A glutamate on an exposed loop, next to a patch of leucines edged with arginines, marked this site on an HTH lysR-type domain-containing protein from a Latescibacteria bacterium. The binder was a nanobody, numbered sequentially along its chain. Every structure and binding outcome here was a model output, not a measurement.

Target: MRVKSKVWVELEGEPVLGDAKVRLLEEIDAKGSIKAAASALGMTYRGAWAKLRAMEERLGERLVERRAGGPSGGGSTLTPLARELVRRYKAFREGINEYVDRRFEEFFYR

Starting nanobody: EVQLVESGGGLVQAGGSLRLSCVASGIIVSKSSMAWYRQPPGNERDWVATISPKFILSADSVKGRFTVSRDNAKNTLYLQMNSLEPEDTATYYCWDSNNRIWGQGTLVTVSS

In silico complex, binder last:
Amino acid sequence: MRVKSKVWVELEGEPVLGDAKVRLLEEIDAKGSIKAAASALGMTYRGAWAKLRAMEERLGERLVERRAGGPSGGGSTLTPLARELVRRYKAFREGINEYVDRRFEEFFYR
Amino acid sequence: EVQLVESGGGLVQAGGSLRLSCVASGIIVSKSSMAWYRQPPGNERDWVATISPKFILSADSVKGRFTVSRDNAKNTLYLQMNSLEPEDTATYYCWDSNNRIWGQGTLVTVSS
């Protein structure tokens, strides 16, 4: 048997950050485009946009803003708040799966 | 019409404290997502802290030294700045995230 762990952050009972949500934000930043990020993650453009919009509505903050005239001819970038949330989520997330795996081994197979 | 008016800036010695105020009209501060930004001389605006009805978050560079808060009765946003350093010298701006409105800014100068 192997354990799997899923972690997400809620605000007032609503999911606002998680592995998939943070990966979407990272991919938008890397690609400079919501459409390109959606394609890279195997999502429809409208699906990625809807997830982004839901995160923004739950937080009450913009996470992505338009950039005109970038290297890819206009696009999207993360807001300063979004960059900080991504950074903090990734730091928080580091090592958690390994800890859970060790605990599971300890109590299920010792 | 949304208006944001900052005040409380000035000259202060390193290690000192200041409290900035942002008086709002046209919005209800307690129900709004608001932030402080700062623009050092000759540089871009940097995010300082966000306060919304749901959470508070501050930049690492000011964490533990600056506290954002609000007074709902006065419809006012505050930035308490402690342990000021020369690199905190900047024009500080109040920001309404929902309406995307800036205040006019208040200058903080920290001398060594």

Each step swapped binder residues in the incumbent, the best design so far. The first was S58G in CDR2, where Ser58 hydrogen-bonded through its backbone to target Arg88. The takeaway was that predicted binding held steady, so the starting design remained the incumbent. Glycine kept the bond, which needed no side chain.

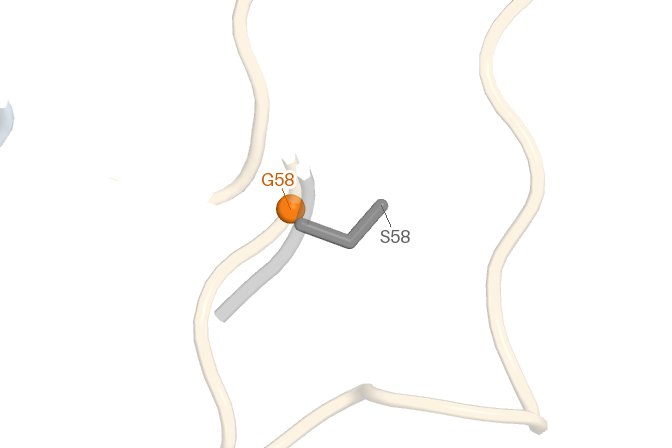
S58G, with no target residue near enough to draw; close-ups show old side chains in gray, new ones in orange and target residues in blue. These views use one predicted model apiece and draw its polar contacts as dashes; the description keeps to bonds found in a majority of the models.

Step 2 combined K31T in CDR1 with S52T, K54H and A59I in CDR2. Lys31 and Ala59 had no steady contacts, Ser52 grazed target Leu59 and Glu61, and Lys54 lay against target Leu11 and Glu12 while hydrogen-bonding to the target's Arg58 backbone. Relative to the incumbent, the set strengthened the predicted association and was carried forward.

Thr52 hydrogen-bonded to the target's Leu59 backbone and rested on its Gly60. His54 kept the old packing but bonded to target Glu12 instead, while Thr31 and Ile59 made no lasting contact. Binder Leu57 gained target Leu81 and Glu84, although binder Lys63 approached the like-charged target Arg88. A closer CDR2 fit probably helped, but no swap could be credited alone.

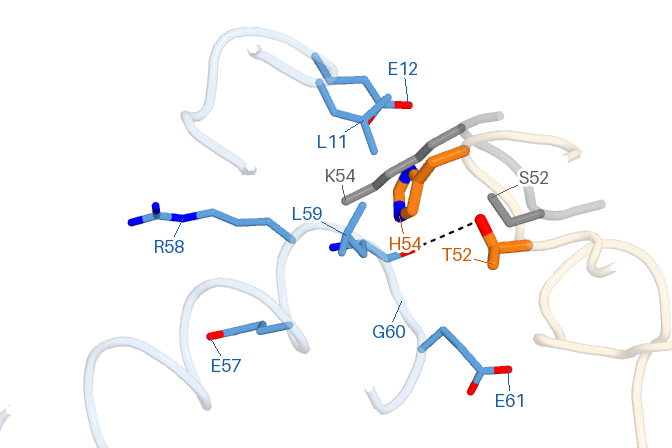
K54H and S52T with target Leu11, Glu12 and Glu57 through Glu61.

Step 3 was S58E, at the serine whose backbone bonded to target Arg88. Once it was introduced, the nanobody was predicted to bind more weakly, and the swap was dropped. Glutamate kept the same bond, so the contacts did not explain the decline.

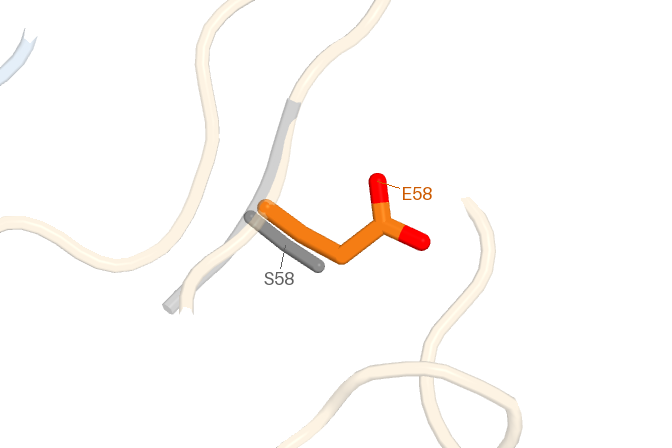
S58E, with no target residue within drawing range.

Step 4 made S33T, T52S, H54M and L57I. Ser33 in CDR1 hydrogen-bonded to target Glu61 and the Gly60 backbone, Thr52 and His54 held their contacts from step 2, and Leu57 packed against target Leu81, Glu84, Leu85 and Arg88. Against the incumbent, the variant was predicted to be a far poorer binder and had no reliable pose. Even these fairly conservative swaps may together have spoiled a close fit.

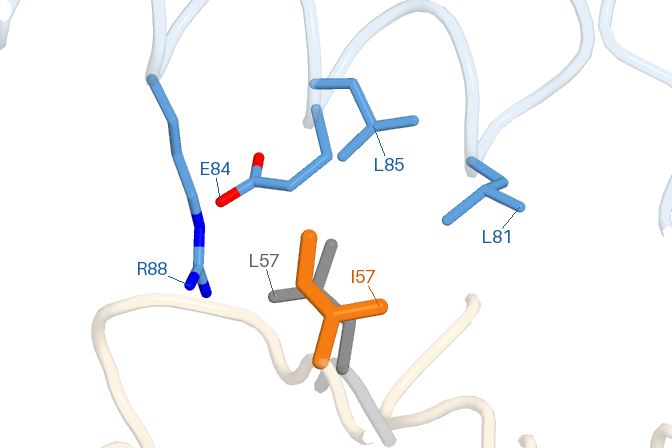
L57I with target Leu81, Glu84, Leu85 and Arg88.

Step 5 tried S33R, T50N, F55I and L57V. Ser33 bonded to the target's Glu61 loop, Thr50 brushed target Glu61 and Leu81, Phe55 covered target Leu59 and Leu81, and Leu57 lay on the helix bearing Leu81. The upshot was that predicted binding deteriorated sharply. The complex could not be modelled with confidence; smaller side chains at 55 and 57 may have left the target's leucines poorly covered.

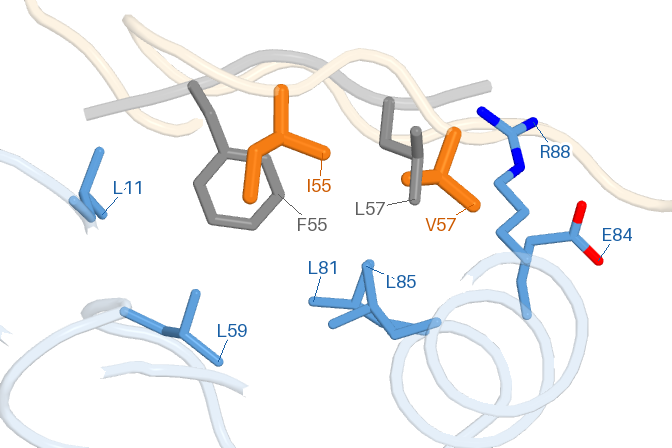
L57V and F55I with target Leu11, Leu59, Leu81, Glu84, Leu85 and Arg88.

Step 6 brought S33E, L57M, S97T and R100Q. Ser33 and CDR3's Ser97 both hydrogen-bonded to target Glu61, Leu57 sat on the helix, and Arg100 lay near target Arg62 while forming a salt bridge with target Glu65. Relative to the incumbent, the swaps greatly weakened the computed association, leaving the pose uncertain. Placing an acid beside target Glu61 was one plausible cause.

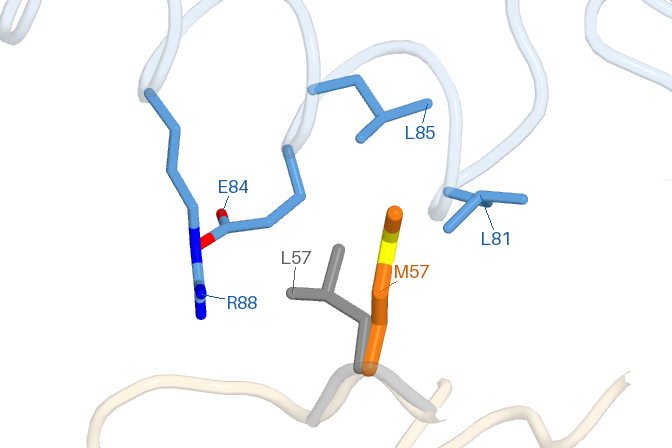
L57M, overlaid on the incumbent's pose, with target Leu81, Glu84, Leu85 and Arg88.

Step 7 was I56S, at a CDR2 isoleucine with no steady target contact. With it, the nanobody became a tighter binder in prediction, and this was the new incumbent. Ser56 made no steady contact either, and framework Asp60 lost its salt bridge to target Arg88. The contacts did not account for the gain; serine may have suited the loop's shape or exposure better.

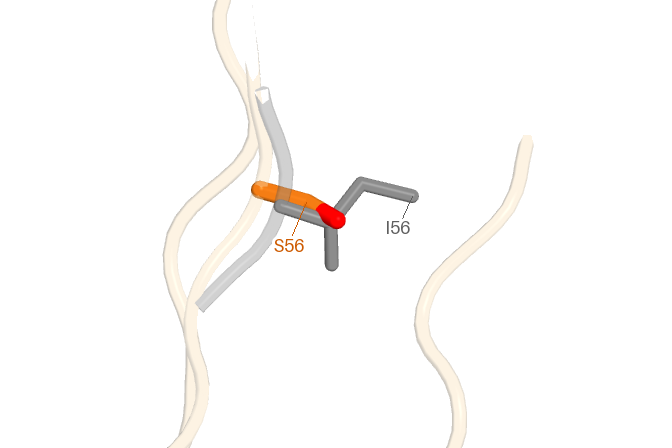
I56S, with no target residue close enough to show.

Step 8 was S97Y, replacing a hydroxyl that bonded to target Glu61. Against the incumbent, it was predicted to leave a much poorer binder, with no dependable placement on the target. Tyrosine also carries a hydroxyl, but on a long, rigid ring that probably did not fit here.

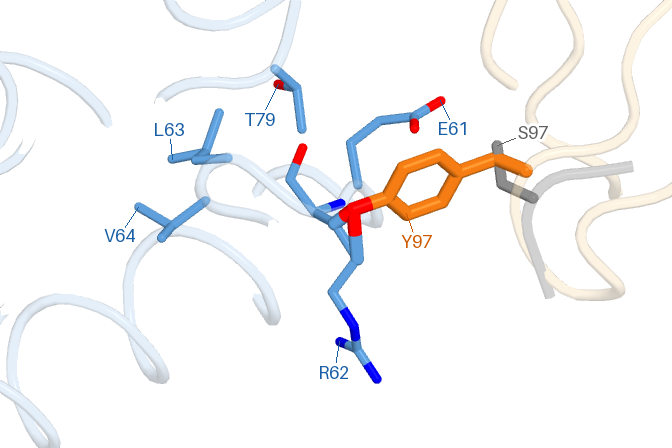
S97Y with target Glu61, Arg62, Leu63, Val64 and Thr79.

Step 9 grouped S33Y, T50Y, H54V and L57E. Ser33 bonded to target Glu61, Thr50 skimmed target Glu61 and Leu81, His54 met target Leu11 and Glu12, and Leu57 covered the helix. The takeaway was a steep fall in predicted binding. No trustworthy pose emerged. The tyrosines may have crowded the interface, and glutamate was a poor chemical match for a leucine patch.

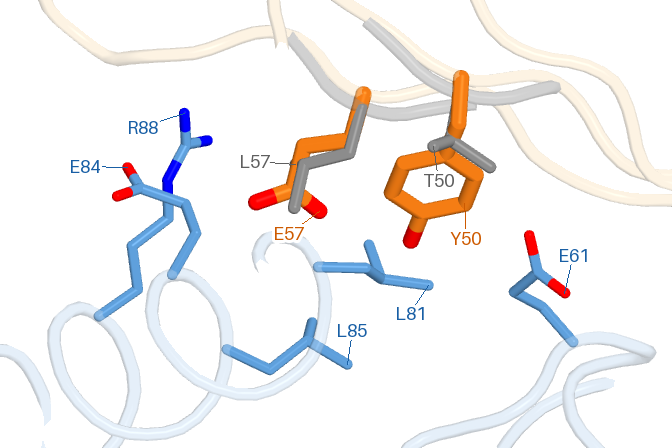
L57E and T50Y, overlaid on the incumbent's pose, with target Glu61, Leu81, Glu84, Leu85 and Arg88.

Step 10 made T50E, H54D, L57W and S97G. Thr50 and Ser97 met target Glu61, His54 bonded to target Glu12, and Leu57 rested on the helix. Relative to the incumbent, the modelled association weakened greatly and the pose became unreliable. The new acids would have faced target glutamates, so repulsion was a possibility, as was tryptophan's bulk.

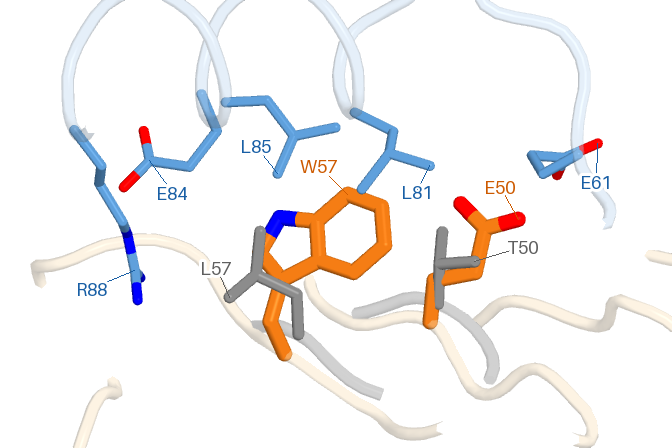
L57W and T50E, overlaid on the incumbent's pose, with target Glu61, Leu81, Glu84, Leu85 and Arg88.

Step 11 tried S33G, T50V, L57F and R100K. Ser33 and Thr50 touched target Glu61, Leu57 touched the helix, and Arg100 sat near target Arg62. Once these were introduced, the nanobody was expected to bind far more weakly, and its position was unresolved. Phenylalanine may have been the wrong shape for the helix, though the other swaps could equally have contributed.

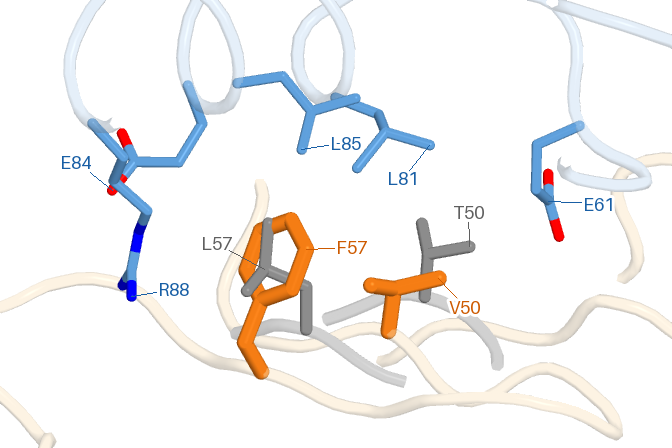
L57F and T50V with target Glu61, Leu81, Glu84, Leu85 and Arg88.

Step 12 was S97N, again at the serine bonded to target Glu61. Against the incumbent, it was predicted to give a far poorer binder. Asn97 only grazed the glutamate, and binder Thr52 shifted onto it, losing its hold on target Leu59 and Gly60. As with tyrosine, a larger polar group seemed unable to stand in for serine.

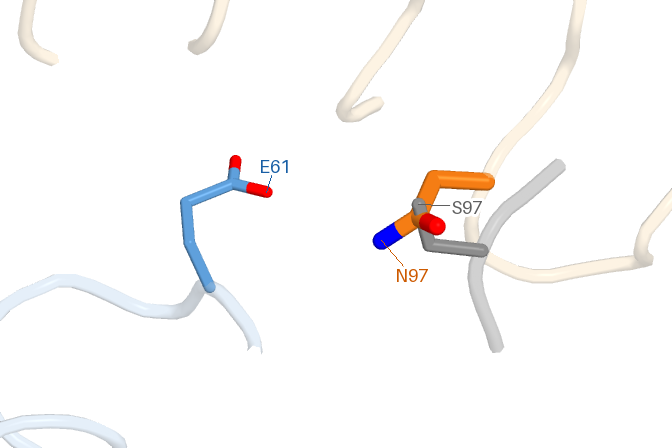
S97N with target Glu61.

Step 13 was S33A, at the other serine bonded to target Glu61. The upshot was that predicted binding stayed about level, and the incumbent kept Ser33. Alanine packed against the glutamate instead, suggesting that this hydrogen bond was dispensable.

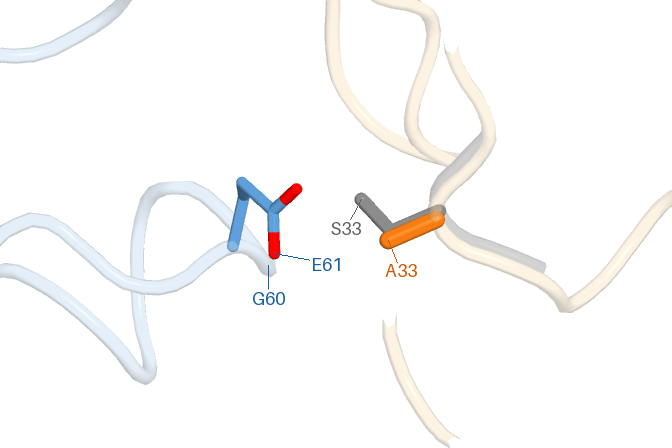
S33A with target Gly60 and Glu61.

Step 14 revisited S58E, with Ser58 still bonded through its backbone to target Arg88. Relative to the incumbent, it strengthened the predicted association and was kept. Glu58 showed only that same bond, so the contacts gave no reason. Only I56S distinguished this background from that of step 3, so the effect may have depended on that neighbor or reflected variability in the predictions.

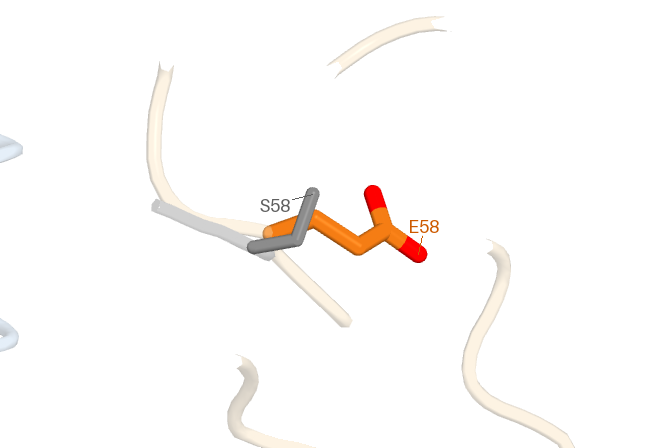
S58E, with no target residue near enough to appear.

Step 15 was M34L, at a CDR1 methionine without steady target contact. With it, the nanobody was predicted to bind neither more tightly nor more weakly, and Met34 stayed. Leucine, similarly hydrophobic, also remained out of contact.

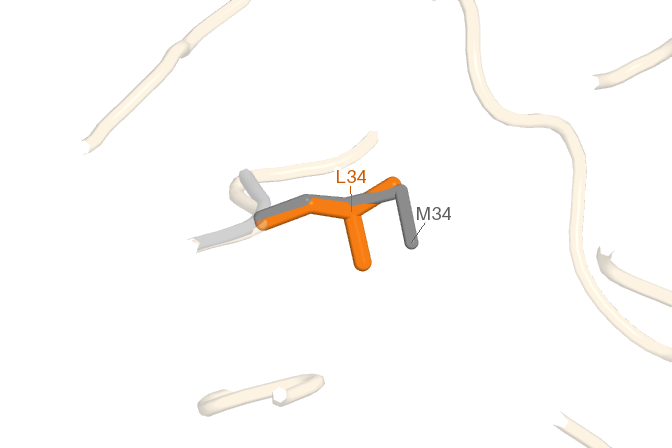
M34L, with no target residue within drawing range.

Step 16 combined S33G, T52V, I59V and S97T. Both serines bonded to target Glu61, Thr52 held target Leu59 and Gly60, and Ile59 brushed target Glu84 and Arg88. Against the incumbent, the variant was predicted to be a much poorer binder.

Gly33 only skimmed the target's loop and Val59 lost contact, while Thr97 kept the Glu61 bond and packed against target Glu61 and Arg62. Val52 lay on target Leu59 and Glu61 but had no hydroxyl to bond with. Binder Tyr37 reached target Pro80 and binder Asp60 regained target Arg88. However, the binder's Trp47 left target Leu81, its His54 lost the bond to target Glu12, and its Asp60 lost a backbone bond to target Glu84. The interface appeared to have shifted, possibly from losing the Thr52 anchor.

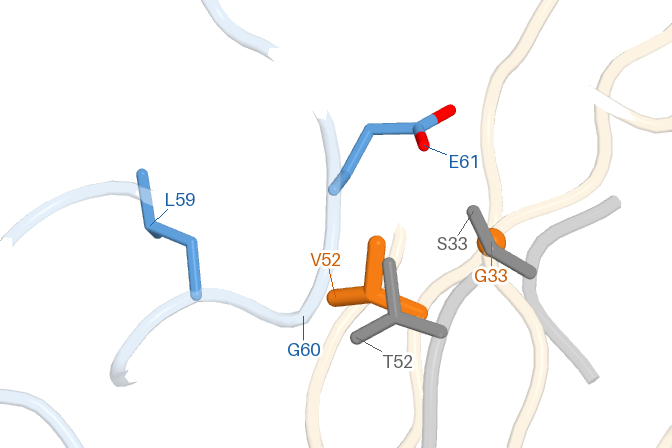
T52V and S33G with target Leu59, Gly60 and Glu61.

Step 17 was I28T, at a CDR1 residue with no lasting target contact. The takeaway was little change in predicted binding, and it was not kept. Threonine stayed clear of the target too.

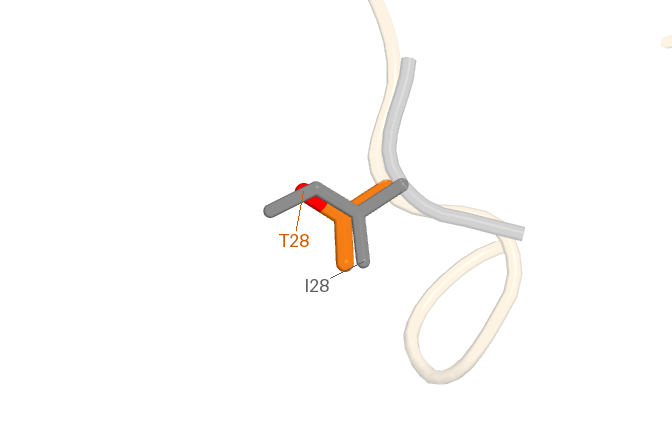
I28T, with no target residue close enough to show.

Step 18 made T50V, T52I, F55E and L57F. Thr50 rested on target Leu81, Thr52 held target Leu59 and Gly60, Phe55 covered target Leu11, Leu59 and Leu81, and Leu57 met target Leu81, Leu85 and Arg88. Relative to the incumbent, the set greatly weakened the predicted association and left no credible pose. Putting a charge among leucines while removing the Thr52 hydroxyl was a likely cause.

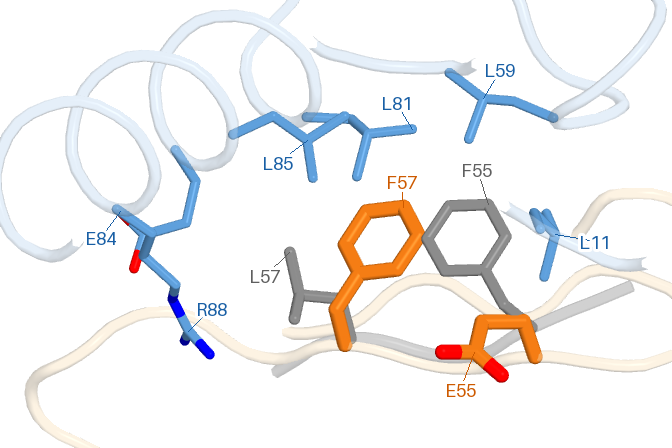
L57F and F55E, overlaid on the incumbent's pose, with target Leu11, Leu59, Leu81, Leu85 and Arg88.

The best design was that of step 14, carrying K31T, S52T, K54H, I56S, S58E and A59I. It was predicted to bind far better than the start, with moderate confidence in its interface.

Final nanobody: EVQLVESGGGLVQAGGSLRLSCVASGIIVSTSSMAWYRQPPGNERDWVATITPHFSLEIDSVKGRFTVSRDNAKNTLYLQMNSLEPEDTATYYCWDSNNRIWGQGTLVTVSS

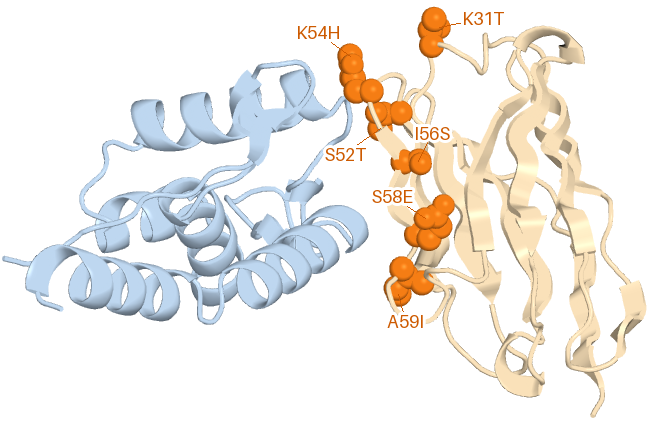
The final complex, with the target pale blue, the binder pale orange and side chains differing from the start as orange spheres.

The predictions favored hydrophobic cover for the target's leucines, from binder Phe55 and Leu57, with framework Trp47 on target Pro80, Leu81 and Glu84. Every variant replacing Leu57 lost its pose, though each carried other swaps. At target Glu61 they favored a small hydroxyl at binder position 97, the clearest single-residue requirement, while position 33 accepted serine or alanine.

Around this core, the favored design used Thr52 to bond to the target's Leu59 backbone, His54 to bond to target Glu12, and Asp60 to pair with target Arg87. Position 58 gripped target Arg88 through its backbone, with glutamate favored only alongside Ser56. The predictions argued against larger side chains such as asparagine or tyrosine at 97 and, more tentatively, against charges on the leucine patch, acids facing the target's glutamates, and reshaping several contact residues at once.